Mutating a minibinder against 3-hydroxyacyl-ACP dehydratase

Target, 3-hydroxyacyl-ACP dehydratase from Streptomycetaceae: MTQHHPDPGDLLPYGYPALHVDRIVRHTPGALEAVKAVTYHELDSHLGSARPGRFPATLALESFLQACGLLVLQESEDAGGQLLIFGSARGVRVLGAVGAGELLVHNVELVDRDEETATFTGRSRAAGDGRVVLEVDRAITLIRPAGSLDAGAA

Starting binder: MKQKIIFYNADGSIHDEVEIILDFLDDKKDLMTDEEKMEFLKFMQKRVVENYDKVASTEYINL

Structure prediction before any mutation:
């Protein structure tokens, strides 16, 4: 599964350090697999941390939502003209964690889409042993025209 | 957890409103602490707010 796909940074409006998806591994209609490689710089680096070697659950959830964003943008006829606002994550379960040197693998599915919203479900796993890290029953993004969120926009 | 974010124009009128809904389930083992859940809410707020430019002020309302 090493076929070339668009780089996530070319689709999402994020760069270092906000971008948390490294590669799209697989895309079929309505489904996407993407990976996040976890590094030491992304772990809790606070001295005296009680949870060494753990990628923060908040970043794992963000990484998952970015994978959802990639799916809808890849299937959009006007990806550059759209902004995604992820305001809803429901049925979230954090069941495991990943550390430095591990891959967090997201499998996300588009459940529903209309002109104003898209809804996803999915799961994130550690690549090595397949342990479940994250499950999300519904993630919902608003879809807005590019430029429409600017208070000065006409 | 539910929160409304209201974005205001300089004249005091509403530019936009967005609801944030974040709902965690504990029917299986859940490794996320209450502190981490609140941290993610703040992270989602930041991501939502970053999409808006030139707003005069922002109000957060817990629902």
């Amino acid at each position: 599964m090493t076929q070339h796909h668009p780089d996530p940074g070319d689709l999402l409006p994020y760069g270092y350090p906000a971008l948390h998806v490294d590669r799209i591994v697989r895309h079929t209609p309505g489904a996407l697999e993407a990976v996040k490689a976890v590094t030491y710089h992304e772990l809790d680096s606070h001295l005296g941390s009680a949870r060494p070697g753990r990628f923060p659950a908040t970043l794992a959830l963000e990484s998952f939502l970015q994978a959802c964003g990639l799916l809808v943008l890849q299937e959009s006829e006007d990806a550059g003209g759209q902004l995604l606002i992820f305001g809803s994550a429901r049925g979230v379960r954090v069941l495991g964690a990943v550390g430095a040197g591990e891959l967090l693998v997201h499998n996300v599915e588009l459940v529903d889409r209309d002109e104003e919203t898209a809804t996803f479900t999915g799961r994130s796993r550690a690549a090595g042993d397949g342990r479940v890290v994250l499950e999300v029953d519904r993630a919902i993004t608003l879809i807005r025209p590019a430029g429409s969120l600017d208070a000065g926009a006409a | 957890m539910k929160q409304k974010i209201i974005f205001y124009n300089a004249d005091g009128s509403i530019h936009d409103e967005v609801e944030i809904i974040l709902d965690f389930l504990d029917d299986k083992k859940d490794l996320m602490t209450d502190e981490e859940k609140m941290e993610f809410l703040k992270f989602m707020q930041k991501r939502v707010v970053e999409n808006y430019d030139k707003v005069a002020s922002t109000e957060y309302i817990n629902l």

Every structure and binding outcome here comes from computation, not from measurement.

1. Q: How does the binder mutation Phe43Tyr compare with the starting design, the first incumbent? A: The predicted effect is neutral, so the incumbent stays. Either ring packs from the binder's helix against target Glu62, and the added hydroxyl makes no evident new bond.

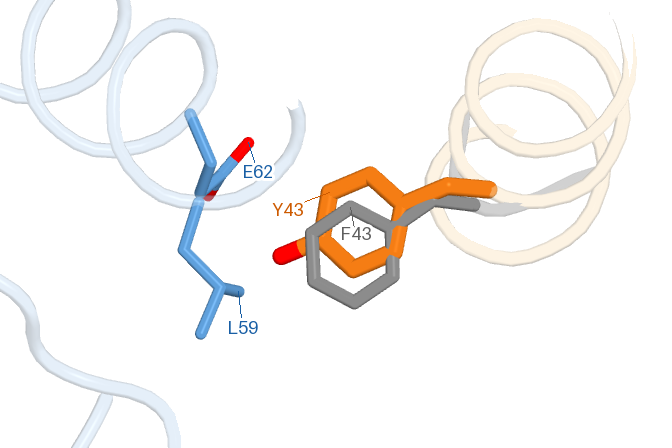
Phe43Tyr beside target Leu59 and Glu62, with the old side chain gray, the new one orange and target residues blue. Here and below, any dashes link polar atoms that lie close in one sampled model; the discussion ignores those that don't recur across predictions.

2. Q: What does Glu17Asp+Met44Ile do? A: Its predicted effect is negative, and it is dropped. On the binder's strand, Asp17 gains a salt bridge to target Arg90, while helix residue 44 trades target Gly87 and Ser88 for Leu61. The pose shifts, breaking binder His15's hydrogen bond to target Leu149 and binder Asp16's salt bridge to target Arg144. Either mutation could be responsible.

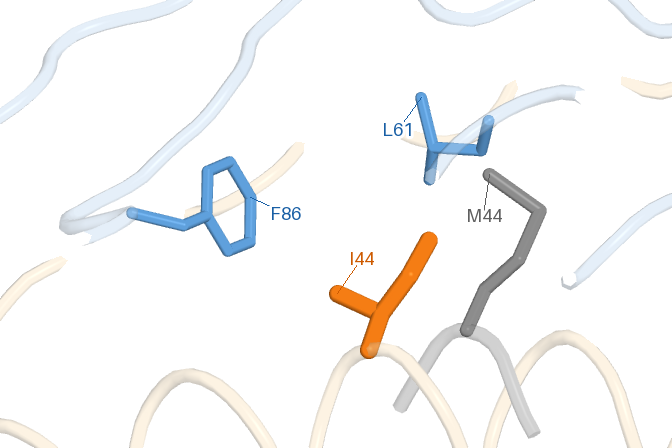
Met44Ile near target Leu61 and Phe86, with the old binder laid onto the new pose.

3. Q: How does Glu19Ala fare? A: The predicted effect is negative, and Glu19 stays. Both versions of this strand residue only graze target Gly87, so direct contacts do not explain the result. Farther off, binder His15 and Asp53 lose their contacts with target Ala151.

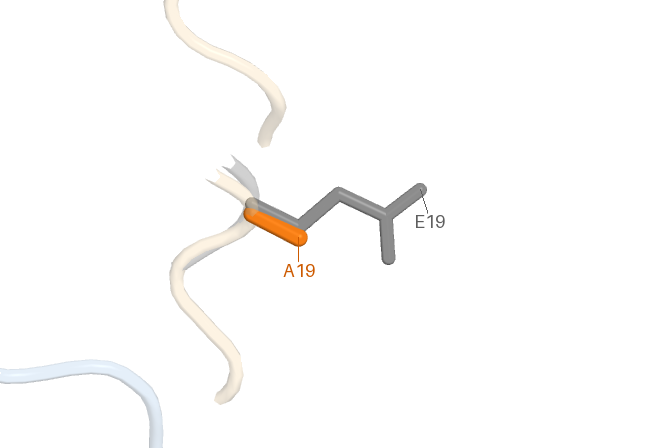
Glu19Ala, with no target residue close enough to draw.

4. Q: What follows from Leu25Ile+Tyr52Phe? A: The predicted effect is neutral, leaving the incumbent in place. Ile25 keeps the strand's backbone hydrogen bond to target Val92 and its packing on Gly91 and Arg93. In the binder's loop, Phe52 rests on target Leu149 as tyrosine does, suggesting that the hydroxyl is dispensable.

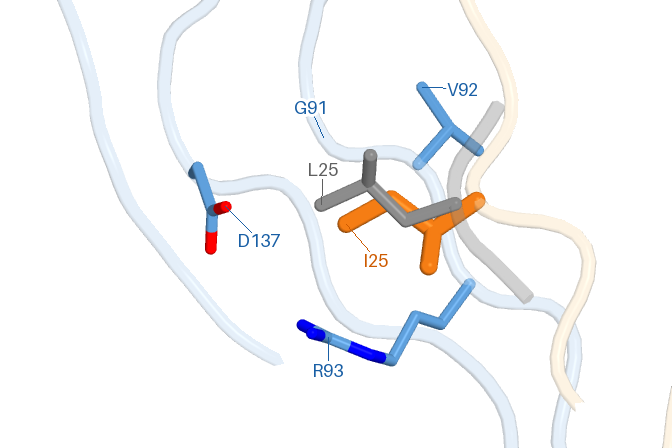
Leu25Ile with target Gly91, Val92, Arg93 and Asp137.

5. Q: And Asp16Glu+Asn51Asp? A: Here the predicted effect is negative, and neither mutation is kept. Strand residue 16 retains its salt bridge to target Arg144. Helix residue 51 stops packing on target Leu149 and merely brushes Leu84 and Ile85, while binder His15 loses its hydrogen bond. A carboxylate may suit this nonpolar patch poorly, though Asn51Asp is not tested alone.

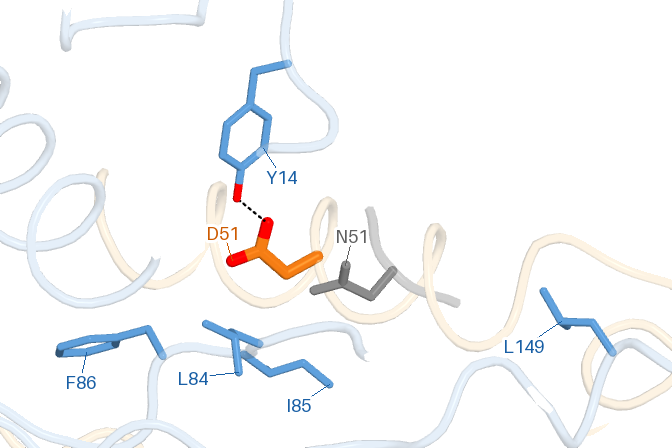
Asn51Asp among target Tyr14, Leu84, Ile85, Phe86 and Leu149.

6. Q: What happens with Glu19Lys+Met44Ala? A: The predicted effect is neutral, and the incumbent remains. Lys19, like glutamate, hardly touches the target. Ala44 packs on target Phe86 instead of Gly87 and Ser88, and binder Ile20 and Leu22 also settle against Phe86, perhaps compensating for the smaller side chain.

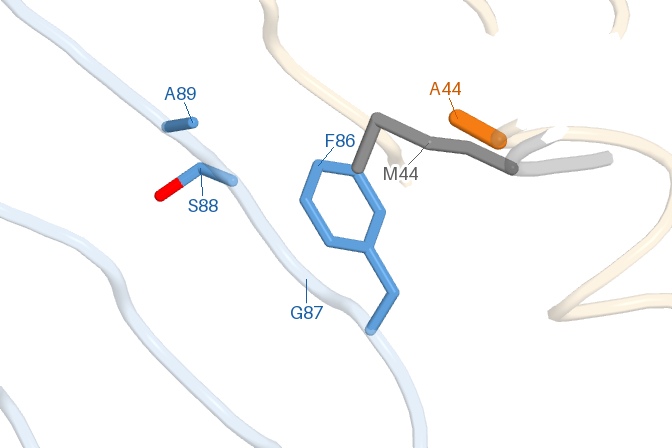
Met44Ala beside target Phe86, Gly87, Ser88 and Ala89.

7. Q: How does Asp23Glu+Lys28Leu compare? A: With a neutral predicted effect, it is not adopted. Glu23 preserves the strand's backbone bonds to target Ala89, Gly91 and Val92 and adds a salt bridge to Arg90. Loop residue 28 gives up its packing on target Arg93 and Leu95 and its salt bridge to Glu135. Gain and loss may cancel, or both may matter little.

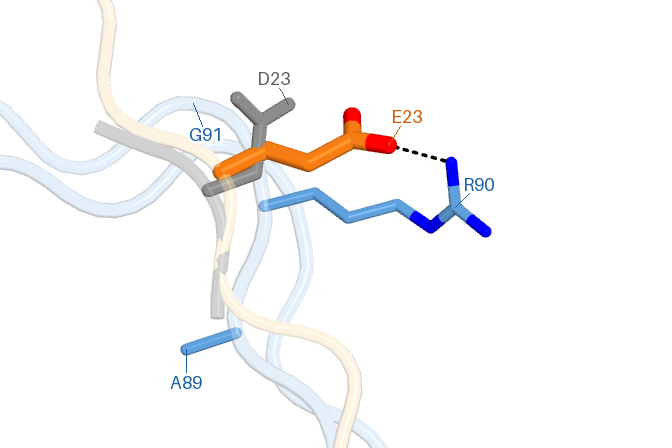
Asp23Glu with target Ala89, Arg90 and Gly91.

8. Q: What comes of His15Asn+Phe43Tyr? A: The predicted effect is neutral, so neither carries forward. Asn15 still hydrogen-bonds to the backbone of target Leu149, but lacks histidine's packing on Leu149 and Ala151. Tyr43 lies against target Leu59 and Glu62. A smaller polar side chain seems adequate at binder position 15.

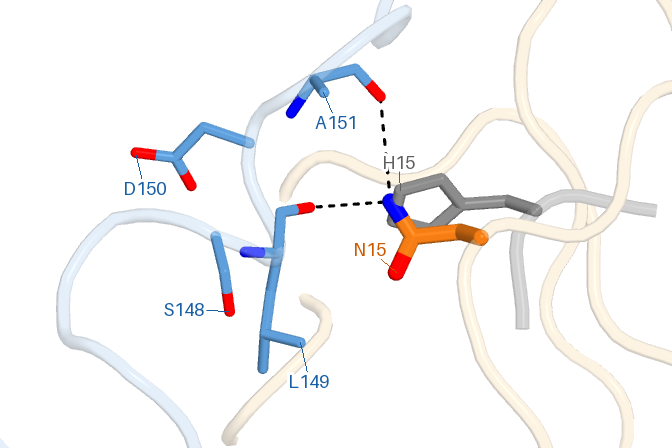
His15Asn beside target Ser148, Leu149, Asp150 and Ala151.

9. Q: What is the effect of Ile21Ser? A: The predicted effect is strongly negative, and Ile21 stays. Isoleucine pairs its backbone with target Gly87 and Ala89 and packs on Ser88 and Arg90; the mutant yields no reliable model of the complex. Serine has the same backbone groups, so the likely loss is isoleucine's nonpolar bulk and its preference for strands.

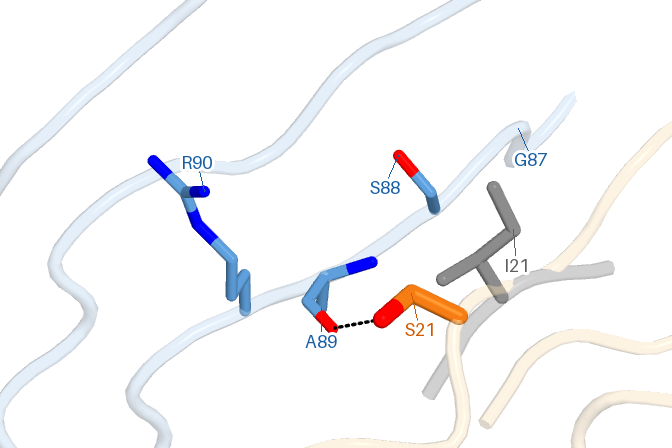
Ile21Ser with target Gly87, Ser88, Ala89 and Arg90.

10. Q: How does Glu19Asp+Lys54Asp turn out? A: The incumbent holds, as the predicted effect is neutral. Asp19 stays at the fringe of target Gly87, and loop residue 54 only skims target Ala151 with either charge. Neither position has a firm contact to lose in this design.

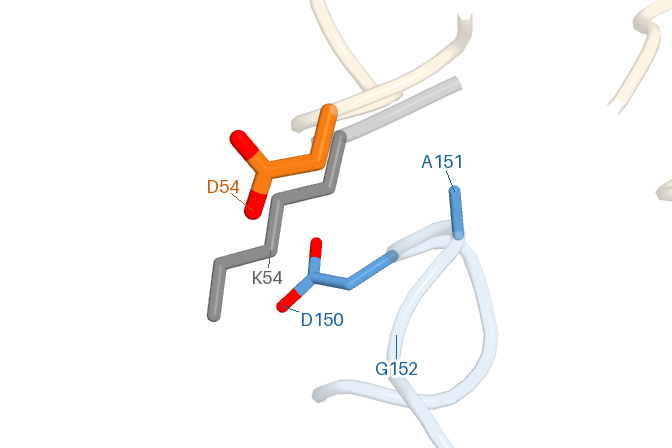
Lys54Asp near target Asp150, Ala151 and Gly152.

11. Q: What about Phe24Leu+Arg47Thr? A: Its predicted effect is neutral, and it is set aside. Leu24 packs on target Val92 as phenylalanine does. Thr47 forfeits the helix's salt bridge to target Glu62, while binder Phe40 and Phe43 gain packing on target Val94 and Leu61, respectively. The salt bridge therefore appears nonessential.

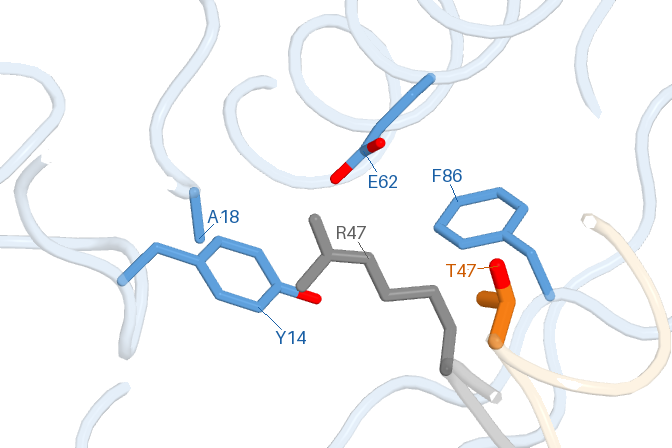
Arg47Thr with target Tyr14, Ala18, Glu62 and Phe86.

12. Q: Where does Glu39Phe+Tyr52Pro land? A: The predicted effect is strongly negative, and the mutant is discarded. Before mutation, helix residue Glu39 grazes target Thr58 and Tyr52 packs on target Leu149; afterward, no binding arrangement is predicted with confidence. Proline might distort the loop, or phenylalanine might crowd the helix's edge, but the pair cannot be separated.

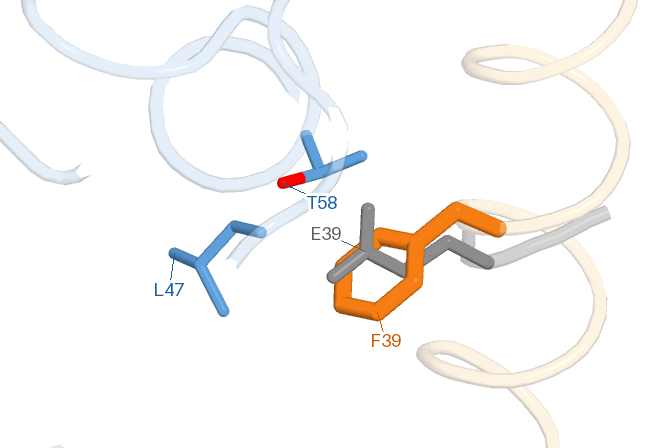
Glu39Phe near target Leu47 and Thr58.

13. Q: What does Leu25Val+Glu36Arg bring? A: The predicted effect is positive, making this the incumbent. Val25 keeps leucine's contacts with target Gly91, Val92 and Arg93. Helix residue 36 loses its salt bridges to target Arg51 and Arg54 and only brushes Ala57 and Val94. These contacts do not explain the gain. Valine's preference for strands could help, although the similarly branched Ile25 brings no gain in mutant 4.

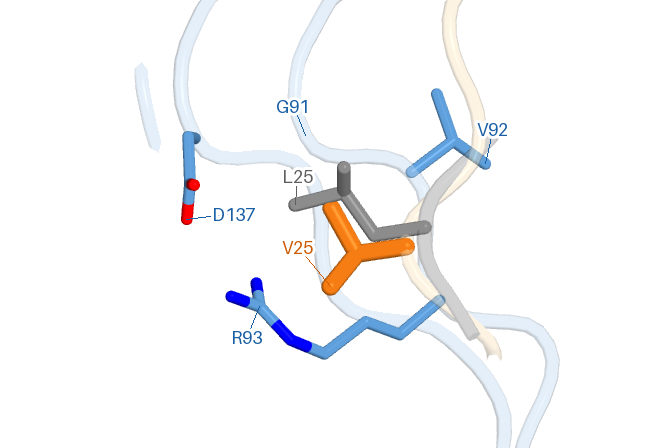
Leu25Val with target Gly91, Val92, Arg93 and Asp137.

14. Q: How does Tyr52Thr perform against this incumbent? A: Its predicted effect is negative, so Tyr52 stays. Tyrosine here spans target Ile85 and Leu149, whereas threonine reaches only Leu149, and binder Asp53 and Val55 lose hold of target Ala151. Since phenylalanine is tolerated in mutant 4, a large ring may help seat this loop.

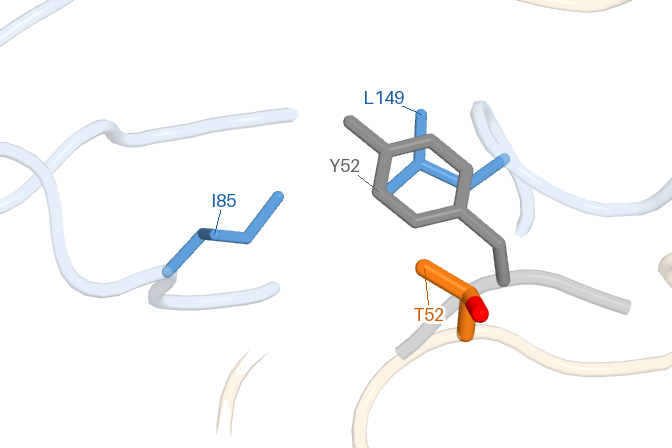
Tyr52Thr beside target Ile85 and Leu149.

15. Q: What results from Arg47Lys+Asn51Lys? A: The predicted effect is positive, and both mutations carry forward. Lys47 matches arginine's hydrogen bond to target Tyr14 and salt bridge to Glu62. Where Asn51 makes only glancing contacts in the incumbent, Lys51 packs on target Leu83 and hydrogen-bonds to the Leu84 backbone. Lysine's long chain and terminal amine plausibly suit that site, though neither mutation is tested alone.

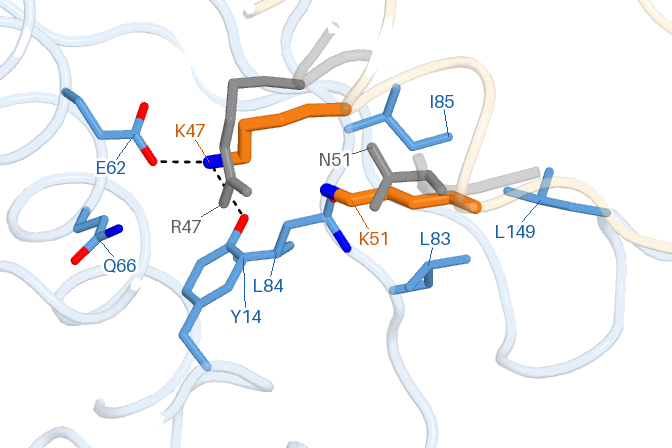
Arg47Lys+Asn51Lys with target Tyr14, Glu62, Leu83, Leu84 and Ile85.

16. Q: What does Asp53Pro change? A: The predicted effect is positive, and this mutant becomes the incumbent. In the binder's loop, Asp53 sits close to the like-charged target Asp150. Proline packs on Asp150 instead and retains the backbone bond to Ala151, while binder Lys54 gains a salt bridge to Asp150. Relief of repulsion is a likely reason, perhaps aided by a stiffer loop.

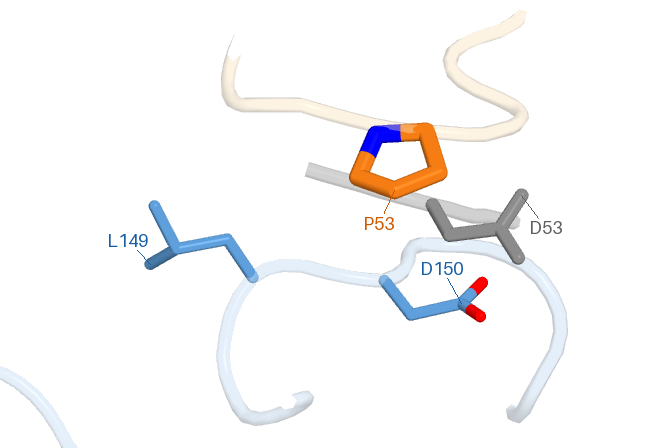
Asp53Pro beside target Leu149 and Asp150.

17. Q: How does Asp30Ser do? A: The predicted effect is neutral, and Asp30 stays. This loop residue has no stable contact as aspartate and only grazes target Val94 and Leu95 as serine, so little changes at the interface.

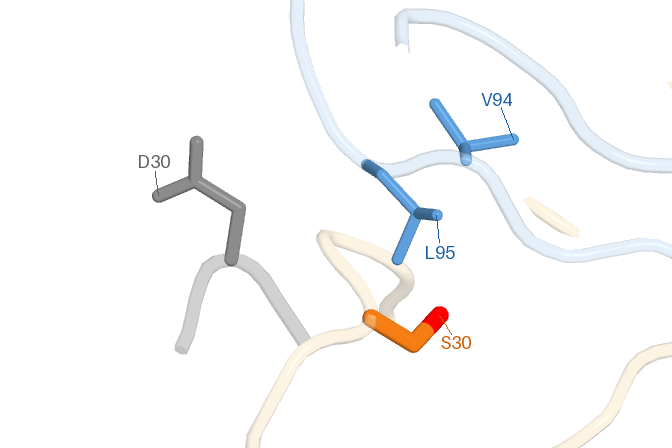
Asp30Ser near target Val94 and Leu95, with the old binder laid onto the new pose.

18. Q: What is the outcome of Ile20Thr+Leu22Ala? A: The predicted effect is strongly negative, and the incumbent stands. Thr20 still packs on target Phe86. Leu22 lightly touches target Leu61, Phe86, Ala89 and Val92, but Ala22 grazes only Ala89. Binder Phe40 also loses target Ala57, and binder Phe43 loses target Thr58 and Leu59. Together, the smaller strand residues probably weaken the nonpolar core that positions the binder's helix.

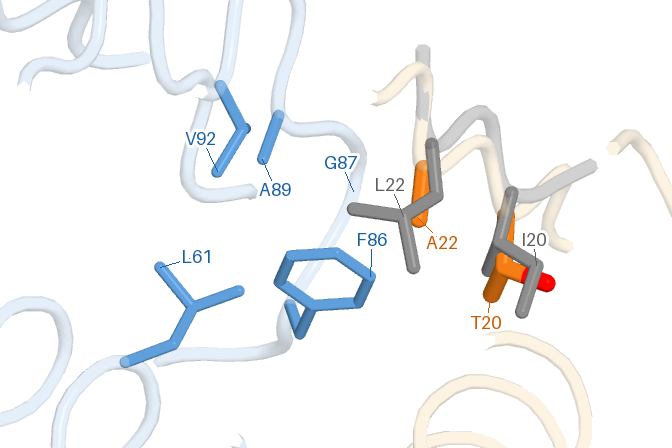
Ile20Thr+Leu22Ala among target Leu61, Phe86, Gly87, Ala89 and Val92.

The best design overall is mutant 16, carrying Leu25Val+Glu36Arg+Arg47Lys+Asn51Lys+Asp53Pro. Its predicted binding is far better than that of the start, and its interface is modelled with confidence.

Final binder: MKQKIIFYNADGSIHDEVEIILDFVDDKKDLMTDERKMEFLKFMQKKVVEKYPKVASTEYINL

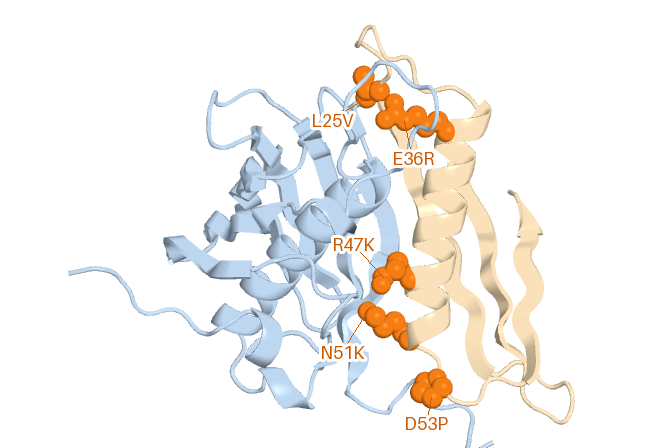
The whole final complex, with the target pale blue, the binder pale orange and side chains that differ from the start as orange spheres.

The predictions favor a binder strand that pairs through positions 21, 23 and 25 with the target's strand from Gly87 to Val92. They favor isoleucine at binder position 21, sizable nonpolar side chains at 20 and 22, and a nonpolar one at 24 and 25. On the binder's helix, Phe40, Phe43, Met44 and Val48 cover the target surface around Thr58, Leu61, Ile85 and Phe86, although tyrosine at 43 and alanine at 44 are tolerated. Lysines at 47 and 51, favored as a pair, reach target Glu62, Tyr14 and the Leu84 backbone.

Near target Leu149 to Ala151, the predictions favor a hydrogen-bonding side chain at binder position 15, an aromatic ring at 52 and proline at 53, with Lys54 meeting target Asp150. They disfavor serine at 21, shrinking 20 and 22 together, threonine at 52, alanine at 19 and aspartate at 53. Ile44, Asp51 and Pro52 are suspect, but appear only in double mutants. Salt bridges alone are a poor guide, since one mutant gains a bridge and fares worse while another loses its bridges at position 36 and improves.